# Fitting a minibinder to the helices of Spc24

A lone tryptophan near the target's C-terminus marks this site, where both helices of a 73-residue minibinder gather around it. The target is the kinetochore protein Spc24 from Brettanomyces, possibly just one domain of it.

Target sequence: MDALKSAVLETRASFDIQNDLKLLDNIGSNLQHLNSLQSSDLKEKKDEINDLKKKLKTLSDTISELKLSPKLKKAKNDLIELENQMFKIANGLTKLNMEINSLKLTYNQDLKQLDDLEDQIQGLKVGFKSKLAESSAEPDEVSEKSKLIKLRLYESLGLKLDSGSKEILVLNKQENKTSVLKVDDSYSEYFISNYVWNNI

Starting binder: SKKLLKILREIEKKKARINLKKLNKKYERVMEEVKEFRKDYGLSDSEYLIAQQAVFDMWEIVAKRQIKIMRQP

Every structure and change in binding here comes from computation, with nothing measured. Each design alters the template, meaning the best binder so far, and all substitutions are in the binder.

## The second helix and its charged neighbours

Problem: What follows from changing lysine 64 to arginine and arginine 65 to histidine?

Solution: Predicted affinity is higher, and this design becomes the template. On the second helix, position 64 stays near the like-charged target Lys125, and position 65 still rests against target Tyr190. These contacts do not explain the gain.

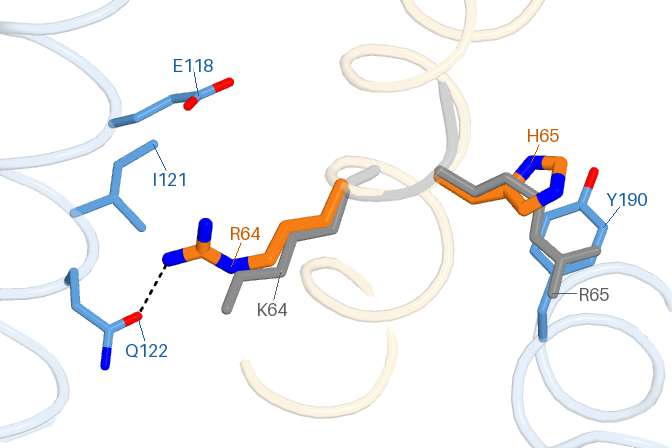
Lysine 64 to arginine and arginine 65 to histidine, with old side chains gray, new ones orange, and target Glu118, Ile121, Gln122 and Tyr190 blue. Here and below, any dashes link polar atoms that lie close in one sampled model; the text counts only contacts that most of the models share.

Problem: What about glutamate 47 to serine, glutamate 60 to aspartate, arginine 64 to glutamate and isoleucine 67 to valine?

Solution: The design scores below the template and is dropped. Positions 47 and 60 lose salt bridges to target Lys145 and Lys125, position 67 leaves target Leu114 and Glu118, and the binder shifts. Lost reach may outweigh removing the like charge at 64.

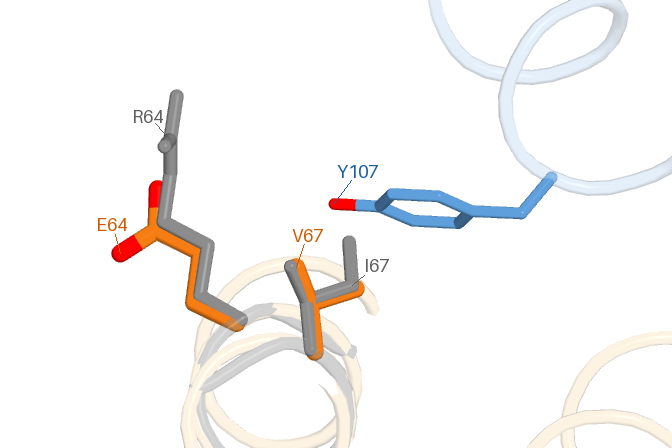
Isoleucine 67 to valine and arginine 64 to glutamate, with target Tyr107.

Problem: How do arginine 17 to glutamine and phenylalanine 56 to isoleucine fare?

Solution: Predicted binding is far weaker, so the template stays. Neither residue at 17, on the first helix, has a steady partner here, while position 56 loses target Ile121. The binder moves, separating its Arg71 from target Leu114 and Glu118. The missing ring is the likelier cause, though it is not tested alone.

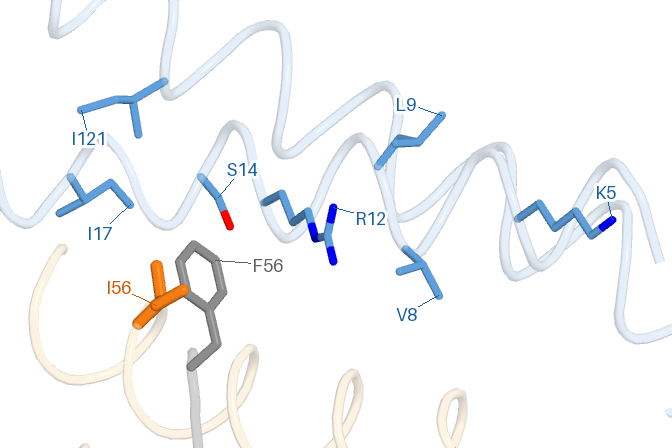
Phenylalanine 56 to isoleucine, with target residues including Val8, Leu9 and Ile121.

Problem: What happens with arginine 29 to leucine and arginine 71 to valine?

Solution: The pair is expected to hurt and is set aside. Leu29 cannot make arginine's hydrogen bond to the backbone of target Ile200. Val71 gives up salt bridges to target Asp115 and Glu118 and only grazes the nearby hydrophobic residues. The binder also shifts, costing its Lys26 hydrogen bonds to target Trp197 and Asn198.

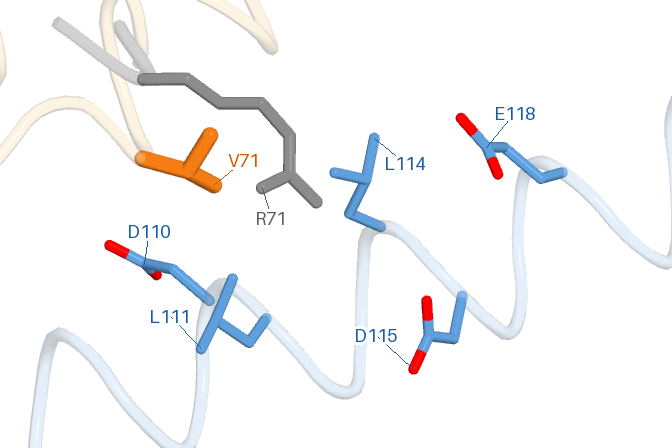
Arginine 71 to valine, with target Leu114, Asp115 and Glu118.

## The surfaces around target Trp197 and Phe128

Problem: What comes of tyrosine 41 to tryptophan and valine 55 to isoleucine?

Solution: Predicted affinity is about the same, and the template stands. Either ring at 41 lies against target Arg152. Ile55 keeps target Trp197 and also reaches Leu153, but the added bulk brings no evident benefit.

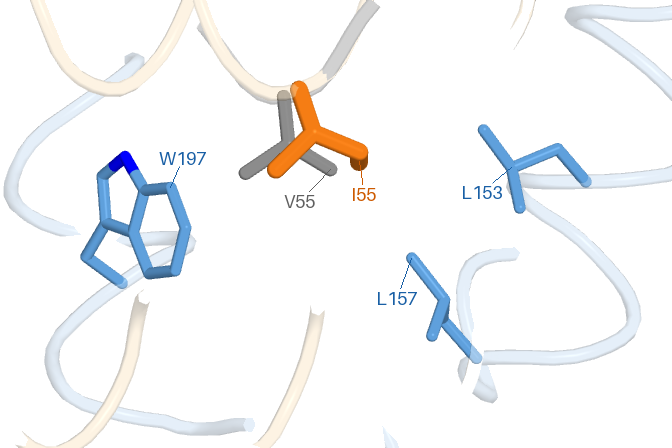
Valine 55 to isoleucine, with target Leu153, Leu157 and Trp197.

Problem: And leucine 49 to isoleucine with glutamine 53 to serine?

Solution: This design is superior by the score, and both substitutions carry forward. Early in the second helix, Leu49 only brushes target Phe128, whereas Ile49 settles against Lys131 and Leu132. Ser53 preserves the contact with target Phe128. A snugger hydrophobic fit at 49 is plausible, but either substitution could contribute.

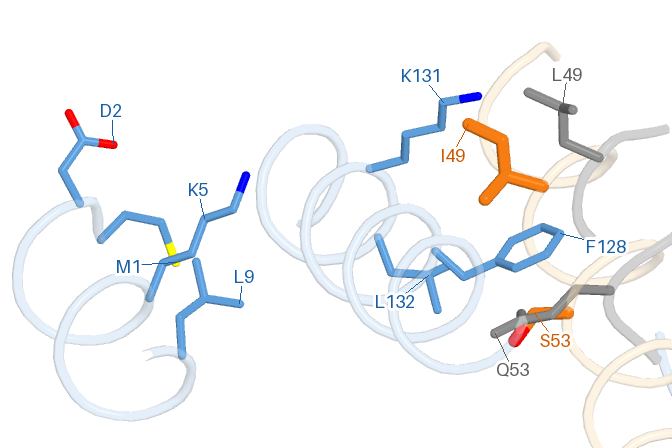
Leucine 49 to isoleucine and glutamine 53 to serine, with target Phe128, Lys131 and Leu132.

Problem: What is the effect of isoleucine 49 to tyrosine and glutamine 66 to threonine?

Solution: Predicted affinity is lower, and neither is kept. Tyr49 retains target Leu132 but trades Lys131 for target Leu4 and Phe128. The shorter Thr66 loses the hydrogen bond to target Tyr190, and binder Ile67 parts from target Leu117.

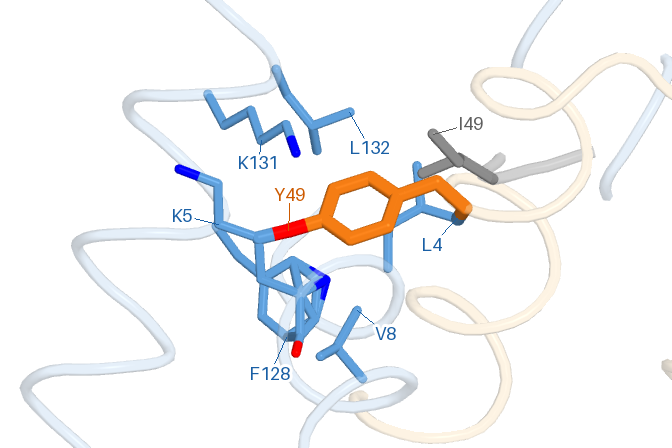
Isoleucine 49 to tyrosine, with target Leu4, Phe128, Lys131 and Leu132.

Problem: How does the template take lysine 26 to glutamate, phenylalanine 37 to leucine, phenylalanine 56 to leucine and arginine 64 to lysine?

Solution: The design scores far below it and is discarded. Glu26 cannot donate lysine's hydrogen bonds to the target backbone at Trp197, Asn198 and Ile200. Leu37 keeps only target Leu153, Leu56 merely skims Lys125, and Lys64 lacks arginine's hydrogen bond to target Gln122. The binder shifts too, and no single loss can take the blame.

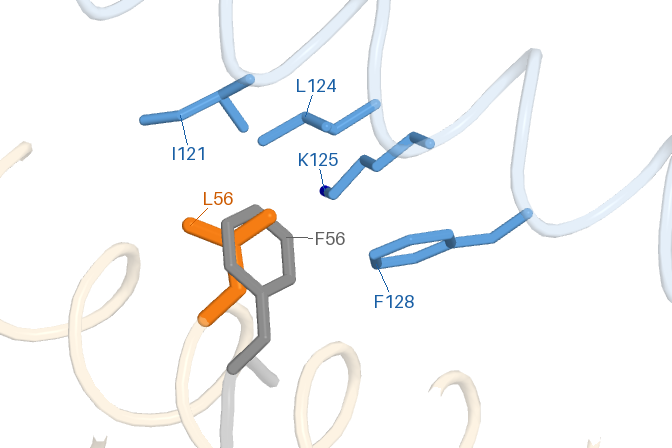
Phenylalanine 56 to leucine, with target Ile121, Leu124, Lys125 and Phe128.

Problem: What about methionine 58 to proline and isoleucine 61 to leucine?

Solution: Predicted binding is essentially unchanged, so the template remains. Proline, which lacks an amide hydrogen, loses the backbone hydrogen bond to target Trp197, while Leu61 keeps target Glu189 and Tyr190. New contacts elsewhere may compensate, including a salt bridge from binder Glu33 to target Lys173.

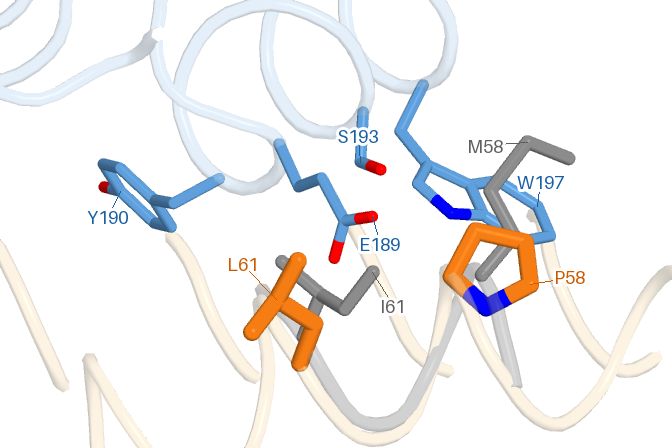
Isoleucine 61 to leucine and methionine 58 to proline, with target Glu189, Tyr190, Ser193 and Trp197.

## The target helix from Leu114 to Lys125

Problem: Where do aspartate 57 to glutamate, tryptophan 59 to tyrosine, methionine 70 to leucine and arginine 71 to lysine lead?

Solution: Predicted binding is stronger, making this the template. Position 57 still has no steady partner. The others keep their target contacts: Tyr59 with Ile121 and Trp197, Leu70 with Leu114, and Lys71 with Leu114 and the acidic Asp115 and Glu118. Binder Leu20 and Ala54 newly meet target Leu117 and Tyr154, suggesting that these conservative substitutions together refine the fit.

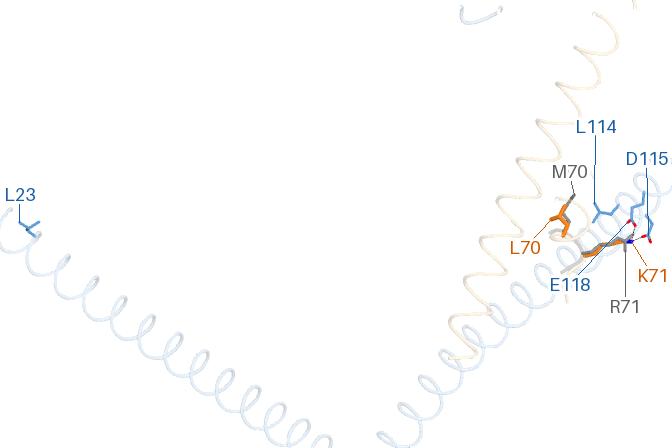
Arginine 71 to lysine and methionine 70 to leucine, with target Leu114, Asp115 and Glu118.

Problem: What results from serine 46 to proline and glutamate 60 to phenylalanine?

Solution: Predicted affinity is much lower, and the design is dropped. Position 46 still just grazes target Ser135. Phe60 exchanges the salt bridge to target Lys125 for contact with target Thr11 and Phe15, and binder Arg64 loses its hydrogen bond. The new packing probably cannot replace the charge pair, although proline may also matter.

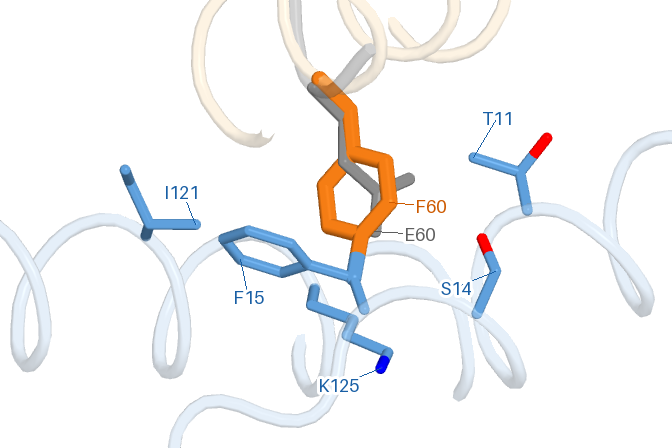
Glutamate 60 to phenylalanine, with target Thr11, Phe15, Ile121 and Lys125.

## The first helix and its surroundings

Problem: How do isoleucine 18 to lysine and aspartate 45 to glutamate fare?

Solution: The design scores about level with the template, which is retained. The binder shifts, but neither position steadily touches the target before or after, which may explain the indifference.

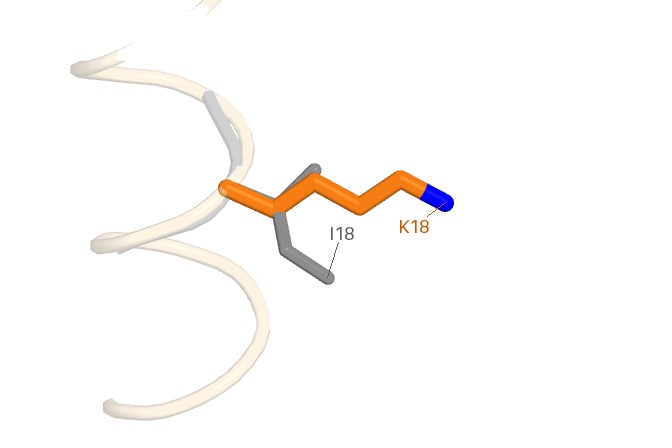
Isoleucine 18 to lysine, with no target residue near enough to draw.

Problem: What happens with leucine 23 to tryptophan and valine 34 to aspartate?

Solution: The result is inferior by the score and is not kept. Trp23 adds a hydrogen bond to target Asn198, but binder Val55 loses target Trp197, and Ala54 loses Tyr154. Asp34 places a charge beside the hydrophobic target Leu153. Crowding or that misplaced charge could be responsible.

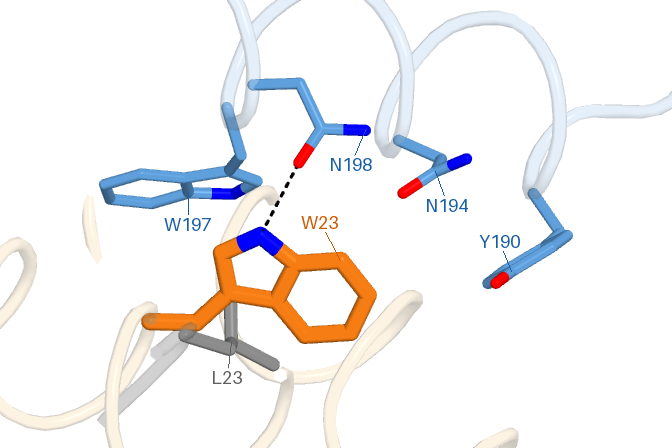
Leucine 23 to tryptophan, with target Tyr190, Asn194, Trp197 and Asn198.

## Between target Phe128 and Tyr190

Problem: What comes of lysine 26 to glutamine, phenylalanine 56 to tyrosine, isoleucine 61 to threonine and arginine 64 to methionine?

Solution: Together they are expected to hurt greatly, so the template stays. Gln26 loses the hydrogen bond to target Asn198, and Met64 the one to Gln122. Tyr56 and Thr61 keep their neighbours, and Tyr56 even adds a hydrogen bond to the backbone of target Ile121. Lost charges or buried hydroxyls may be costly, but the contacts hardly explain so large a drop.

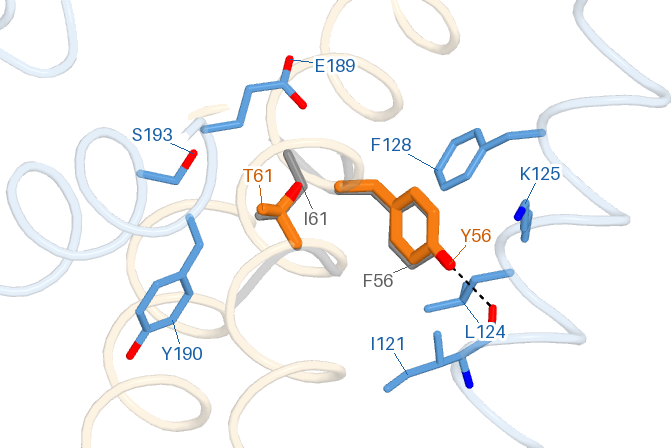
Phenylalanine 56 to tyrosine and isoleucine 61 to threonine, with target Ile121, Phe128, Glu189 and Tyr190.

Problem: And glutamine 52 to isoleucine with histidine 65 to phenylalanine?

Solution: Predicted binding is weaker, and the pair is set aside. Position 52 still meets target Phe128, and 65 still meets Tyr190. Both become more hydrophobic, but the contacts offer no explanation.

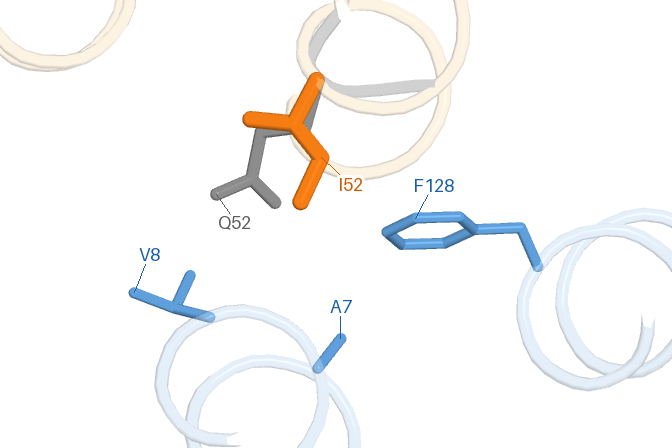
Glutamine 52 to isoleucine, with target Ala7, Val8 and Phe128.

Problem: What follows from isoleucine 49 to alanine and isoleucine 61 to lysine?

Solution: The design scores below the template, which stands. The small Ala49 no longer reaches target Leu132. Lys61 gains a salt bridge to target Glu189 but leaves Tyr190, so the new charge pair apparently fails to repay the lost packing.

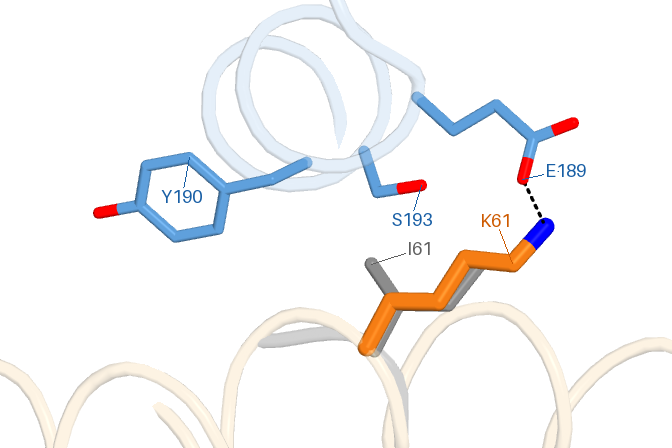
Isoleucine 61 to lysine, with target Glu189, Tyr190 and Ser193.

## The whole interface

The best design carries Ile49, Ser53, Glu57, Tyr59, Arg64, His65, Leu70 and Lys71. It scores far above the start, and its interface is predicted with confidence.

Final binder: SKKLLKILREIEKKKARINLKKLNKKYERVMEEVKEFRKDYGLSDSEYIIAQSAVFEMYEIVARHQIKILKQP

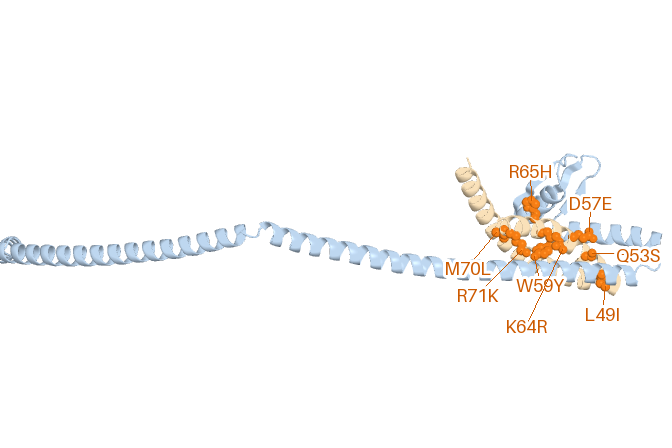
The final complex, with the target pale blue, the binder pale orange and side chains that differ from the start as orange spheres.

Because substitutions come in groups, the preference at each binder position is an inference. The predictions favor hydrophobic side chains at 23, 30, 55 and 59 around target Trp197, with Lys26 and Arg29 donating hydrogen bonds to the nearby target backbone. They favor phenylalanine at 56 against target Ile121, Leu124 and Phe128, isoleucine at 49 against Leu132, and an aliphatic residue at 61 with glutamine at 66 beside Tyr190. Among charged residues, they favor glutamates at 47 and 60 for target Lys145 and Lys125, arginine at 64 for Gln122, and a positive side chain at 71 for Asp115 and Glu118.

The predictions weigh against breaking these charge pairs, replacing Phe56 or Lys26, and putting charge at the hydrophobic positions 34 and 61. Extra bulk or hydrophobicity alone is not expected to strengthen binding.